Q: A tryptophan stands out among the alanines and charged residues of this site. What is the protein, and what binds it in the model?

A: The target is a putative bacterial nucleotidyltransferase, and the binder is an antibody Fv. Every structure and binding effect here is a computational prediction, with nothing measured.

Q: These are the starting sequences.

Target: MTETQDTIGSILEDIVKAIVAASDPDRIILFGSAARGDTGSDSDVDLLVVEKESSFQGGSRWSESSRIRKALWRFPVPIDVLLFTPEEIEKWKDSTNHVIARSMREGRVLYDRP

Antibody: VH: QVQLQQSGAELAKPGASVNLSCKASGYTFTKHFMHWVKQRPGQGLEWIGYIALRNGFTSYNQQFKDKATLTADKSSSTAYMQLSRLTYEDSSVYYCARGPDSDDEPFGYLDVWGTGTTVTVSS VL: DVLMTQIPLSLPVSLGDQASISCRSSQNLLLSNGKTNLEWYLQKPGQSPKLLIYKVSNRYSGVPDRFSGSGSGTDFTLKISRVEAEDLGVYYCFQSDLLTGTFGSGTKLEIK

Backbone model:
């Protein structure tokens, strides 16, 4: 990496590609400080990944979350991933304080399944 | 036994397209990545790209993104590579190679290779 | 993109010699988990490549213990403690992540 002009947007595109390669998501949403545009080269990247339970390799959320996190080890920034099913999104999307509801209101969609 | 059976030699003219196939057997096709590698006569290996067989996601070496198109057919356990707008520079042996399915293994880890398909571009 | 440079391009040896092959990357290959996806492959004449070493130093199943890998960051080495005739061919280093992969230029191990 010799370019000094890489942007958070370029890094996010690669992050999305890595998650899609390692899993089978329906949607990826950026939330938290990066979604609000808060500055800082060391800003955390907070991601909500929506994936059907039938798609989980090994049949467990823990195993699927581990695969996703391992795919992100190449990136030099802190990345937090929350994995939810579509059913969980429907259950909590209208809640006042749940992270799902906040992400749906304030987040930025980075990926939608075509 | 785990095997990758590649299609036979191709002879094509400049400007044409060819489709190469790689049929997998002996393992769960959709749990792995399939990589493609080019080797010109007497020269080294060039990584072309992979297809994630779980969901069809592809990633390419930038030098090949306008040359190669990777697809797969899950029902026949077959991966494909189309090479378009052929030139003499595309004359090579092309390999398919399987990546791992383990959560603990690195990506890459090309442990099973096909025998290669020779493509010859000639007038 | 990551460039991988191998030295030497050709390595003539006598059987029983030790051989050492160097691979250098244009970028640090250390991942945030402290690991490095650096591999070595051997292609014997007329054959497909075969995996020898993965994650810098781990021998793939069936690979003799005369093969050893080492290195970190940008500099990696493959050593063969006692070269046998079956070891002749071209050796490639390979770096990868989920987005890209790069082979080194290759080192031909051949008899003097």

How are the residues named?

A: H: and L: mark the heavy and light chains, each numbered sequentially, and residues without a prefix are the target's. That tryptophan is W73. Each mutant is built on the current lead and compared with it.

Q: What does R to I at position H:54 do?

A: It is predicted to be strongly deleterious. In CDR-H2, H:R54 forms salt bridges with E51 and E64 and hydrogen-bonds to Q57 and the backbone of A22 and S55. Isoleucine's side chain can do none of this, which probably explains why the mutant has no reliable binding pose.

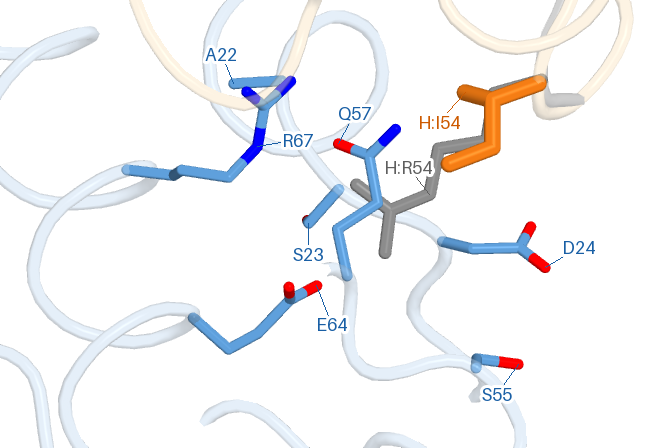
R to I at H:54 is overlaid near S55 and E64, with the old side chain gray, the new one orange and target residues blue. These views use one predicted model apiece and draw its polar contacts as dashes; the text goes by what most predictions agree on, which may be fewer bonds.

Q: What about N to V at position H:55, with N to Y at position L:33?

A: The prediction is strongly deleterious, and the complex becomes uncertain. H:N55 hydrogen-bonds to the backbone of V20 and S23, which valine's side chain cannot do. L:N33 rests against W73, where tyrosine may be too large. Either could be responsible.

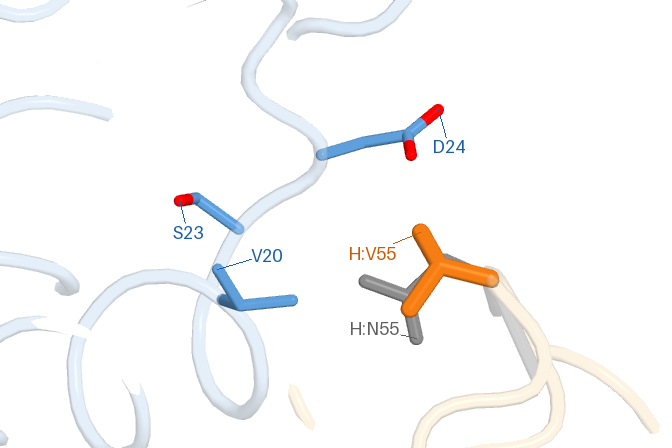
N to V at H:55 is overlaid beside V20 and S23.

Q: And F to M at position H:57, D to N at position H:103 and L to R at position L:31?

A: Together they are predicted to be highly deleterious, leaving no dependable pose. The mutations remove an aromatic ring from K17, V20 and A21, neutralize the salt-bridge partner of R67, and replace a leucine lying against W73 and R74 with a charge that R74 might repel. Their effects cannot be separated.

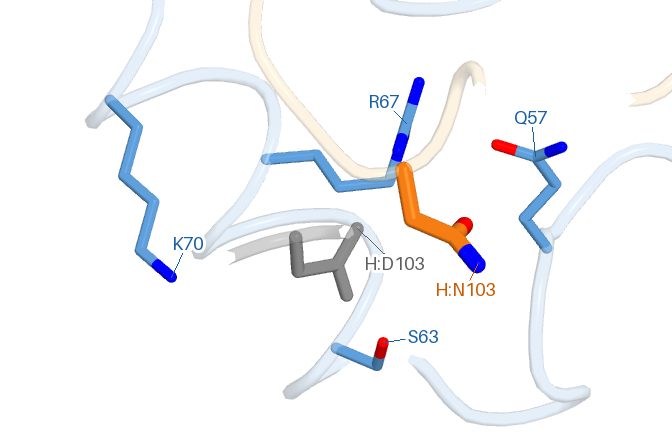
D to N at H:103 is overlaid near R67 and K70.

Q: How do N to F at position H:55, D to S at position H:104 and L to R at position L:99 fare?

A: A large deleterious effect is predicted, without a settled pose. H:55 again loses its hydrogen-bonding amide, and a positive charge replaces the leucine touching D14 and K17. H:D104 only grazes K70, so it seems a less likely cause.

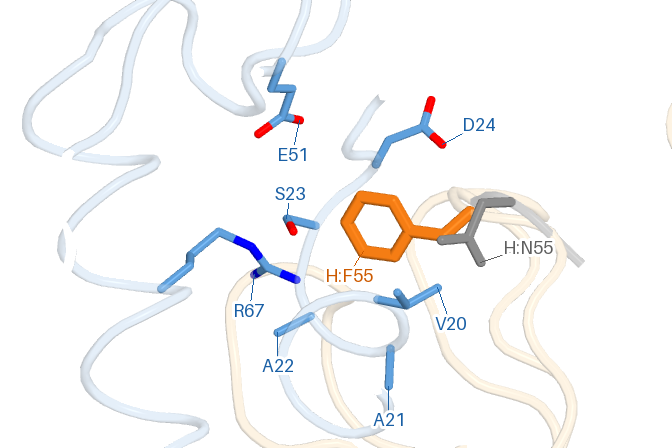
N to F at H:55 is overlaid among V20, S23 and D24.

Q: What comes of D to Y at position H:104, T to N at position L:36 and N to S at position L:37?

A: This mutant is predicted to be beneficial and becomes the current lead. Where H:D104 grazed K70, H:Y104 hydrogen-bonds to it through its own backbone, perhaps reflecting a better-seated CDR-H3. Neither light-chain position holds a lasting target contact before or after, but no single mutation can be credited.

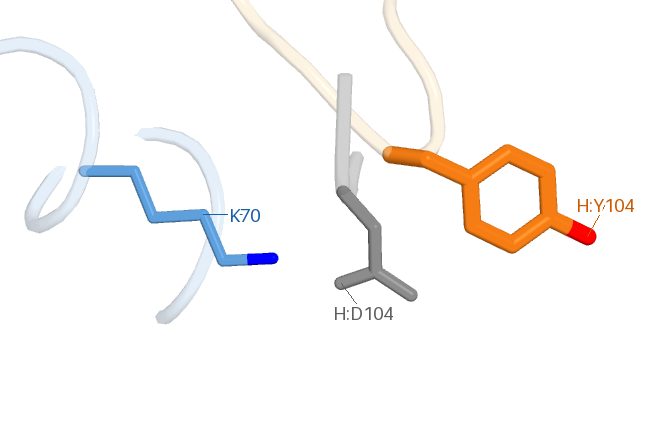
D to Y at H:104 is shown with K70.

Q: What happens with Y to I at position H:50?

A: The predicted effect is beneficial, and the mutation is carried forward. The tyrosine touches A21, whereas isoleucine makes no steady contact and H:A52 meets A21 instead. CDR-H3 also adjusts: H:S102 and H:D103 lose hydrogen bonds to Q57, H:S102 trades its bond to R67 for packing, and the H:D103 backbone bonds to K70. Removing the ring may let the neighbors settle more favorably.

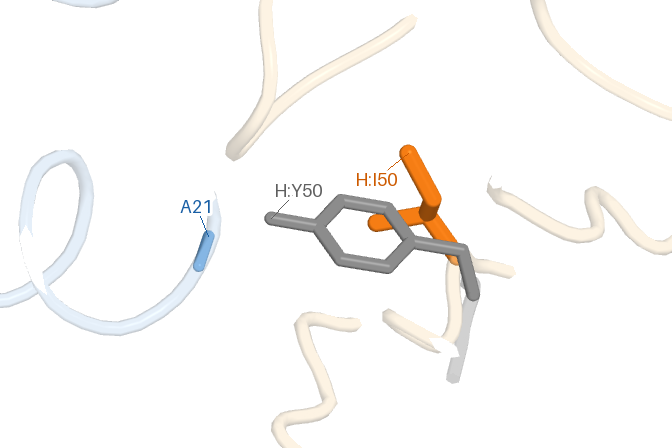
Y to I at H:50 is shown with A21.

Q: And L to F at position L:29, with L to P at position L:98?

A: The pair is predicted to be severely deleterious. In CDR-L3, L:L98 covers A21 and A71, while proline lies against R74 and F75 instead, and L:L99 shifts from D14 to A21. L:29 stays off the target either way. Uncovering the alanines or distorting the loop is a plausible cause, though neither mutation is isolated.

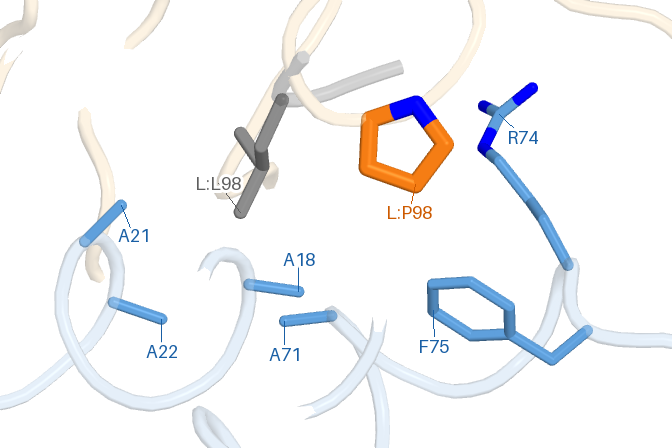
L to P at L:98 appears with A21, A71, R74 and F75.

Q: What about L to E at position L:99?

A: On its own, it is predicted to be strongly deleterious, and the pose becomes unreliable. Leucine packs against D14 and K17. Glutamate could in principle pair with K17, but it sacrifices nonpolar surface and brings a like charge toward D14, so this spot appears to favor leucine's packing.

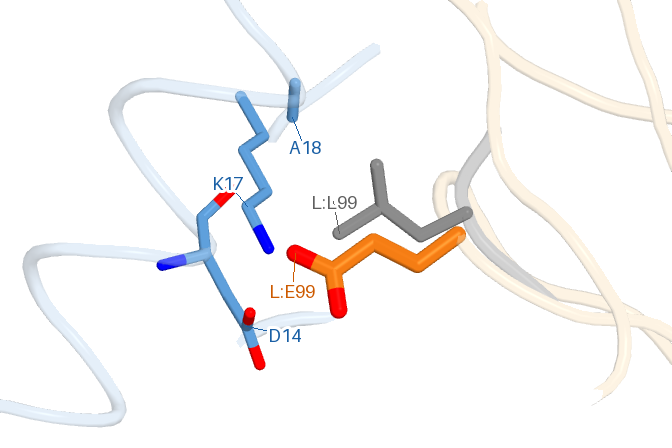
L to E at L:99 is overlaid near D14 and K17.

Q: How about K to E at position H:31, with F to L at position H:33?

A: These CDR-H1 mutations are predicted to be deleterious. H:E31 packs against Q57, which lysine only brushes, but H:L33 scarcely reaches A21, which phenylalanine covers. The lost coverage may outweigh the gain.

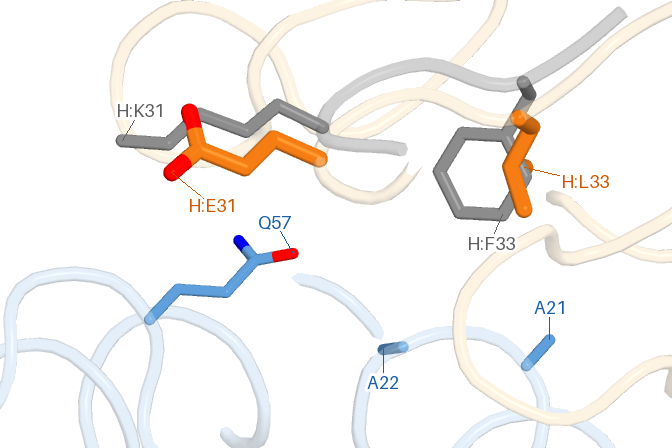
F to L at H:33 and K to E at H:31 appear with A21 and Q57.

Q: What follows from A to L at position H:52, N to E at position H:55 and F to W at position H:107?

A: The combination is predicted to be very deleterious, with no trustworthy pose. Larger side chains may crowd H:52 against A21, and H:107 against A71 and R74. Glutamate, like valine and phenylalanine, lacks the hydrogen-bond donor that asparagine offers at H:55.

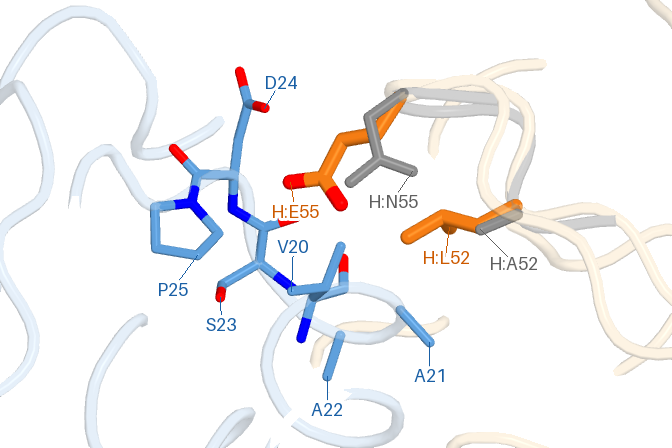
N to E at H:55 and A to L at H:52 are overlaid near V20, A21 and S23.

Q: And A to Y at position H:52, N to M at position L:33 and L to M at position L:99?

A: Strongly deleterious is the prediction, and no clear pose emerges. H:52 again gains bulk beside A21, while flexible methionines replace the residues meeting W73 and the D14 and K17 pair. Crowding is possible, but the cause is unresolved.

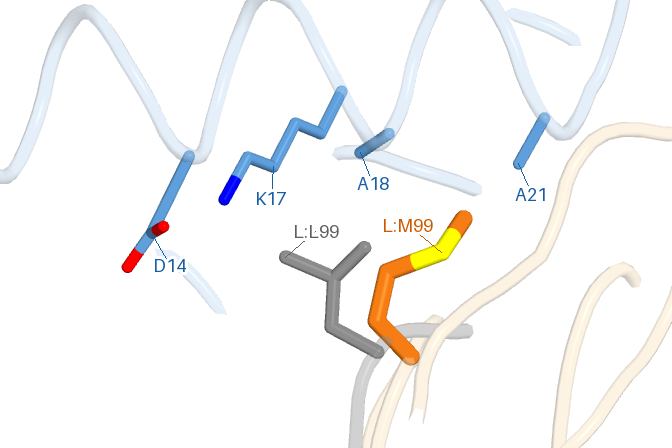
L to M at L:99 is overlaid beside D14 and K17.

Q: What of K to H at position H:31, F to D at position H:57 and P to Y at position H:106?

A: They are predicted to be highly deleterious, leaving the binding mode uncertain. Aspartate puts a charge where H:F57 covers V20 and A21. Losing the proline that meets K70 and W73 could also reshape CDR-H3. H:K31 has little contact to lose.

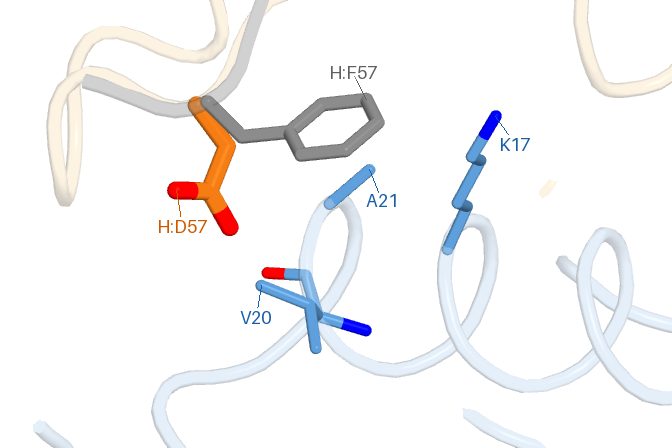
F to D at H:57 is overlaid against K17, V20 and A21.

Q: How do D to I at position H:103, F to L at position H:107 and L to S at position L:31 compare?

A: The predicted effect is heavily deleterious, with no convincing pose. The charge that pairs with R67 disappears, and smaller side chains face A71, W73 and R74. Any of these losses could matter.

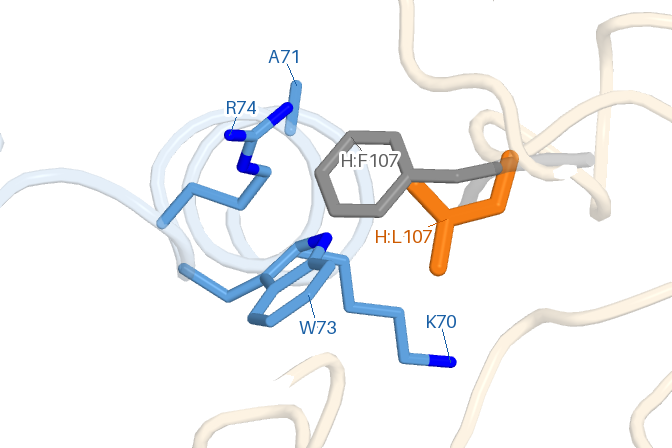
F to L at H:107 appears with A71, W73 and R74.

Q: What about K to Y at position H:31, with S to M at position H:102?

A: This pair is predicted to be beneficial and is kept. H:Y31 packs against Q57, which lysine only brushes. H:S102 touches just R67, whereas methionine reaches A22, R67, K70 and A71, and its backbone bonds to K70. L:L98 also gains A22, although H:R54 releases Q57 and H:P106 releases K70. Filling this partly nonpolar space probably helps, but the tyrosine may contribute too.

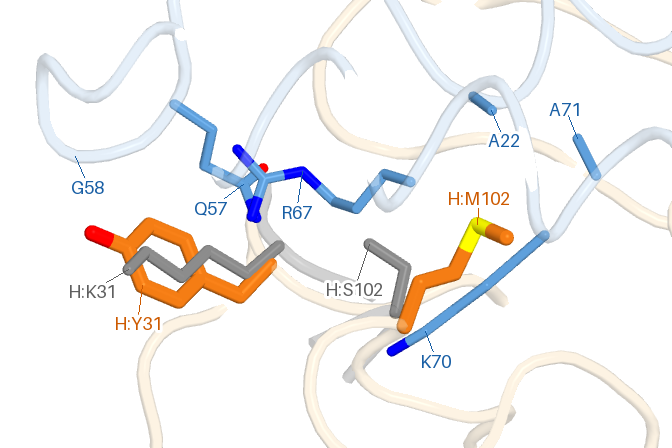
S to M at H:102 and K to Y at H:31 appear with A22, Q57, R67, K70 and A71.

Q: Which design is best overall?

A: That last mutant, carrying H:Y31, H:I50, H:M102, H:Y104, L:N36 and L:S37. It is predicted to bind far better than the start, with a confidently modelled interface.

Final antibody: VH: QVQLQQSGAELAKPGASVNLSCKASGYTFTYHFMHWVKQRPGQGLEWIGIIALRNGFTSYNQQFKDKATLTADKSSSTAYMQLSRLTYEDSSVYYCARGPDMDYEPFGYLDVWGTGTTVTVSS VL: DVLMTQIPLSLPVSLGDQASISCRSSQNLLLSNGKNSLEWYLQKPGQSPKLLIYKVSNRYSGVPDRFSGSGSGTDFTLKISRVEAEDLGVYYCFQSDLLTGTFGSGTKLEIK

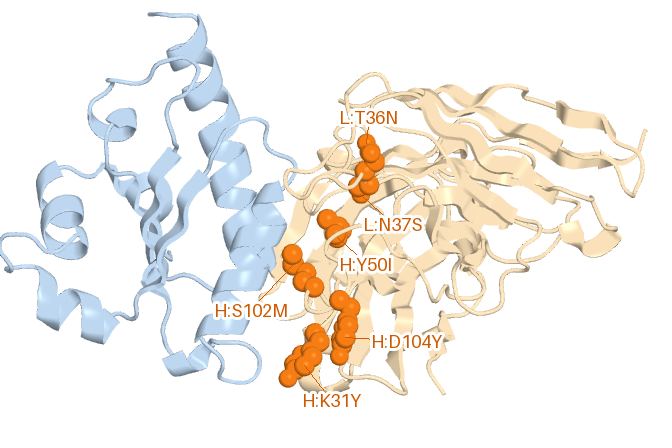
The final complex shows the target in pale blue, the binder in pale orange and mutated side chains as orange spheres.

Q: What does this target want from a binder?

A: The predictions favor nonpolar cover over V20, A21, A22 and A71, supplied by H:F33, H:F57, H:M102, H:F107 and L:L98, with a small H:A52. Around that patch, they favor arginine at H:54 for E51 and E64, asparagine at H:55 for the target backbone, aspartate at H:103 for R67, and leucines at L:31 for W73 and R74 and at L:99 for D14 and K17.

The clearest things to avoid are isoleucine at H:54 and glutamate at L:99. Combined mutants also argue, less directly, against bulk at H:52, proline at L:98, and shrinking or charging the nonpolar contacts. The predicted gains come from peripheral or lightly engaged positions, with the main anchors left intact.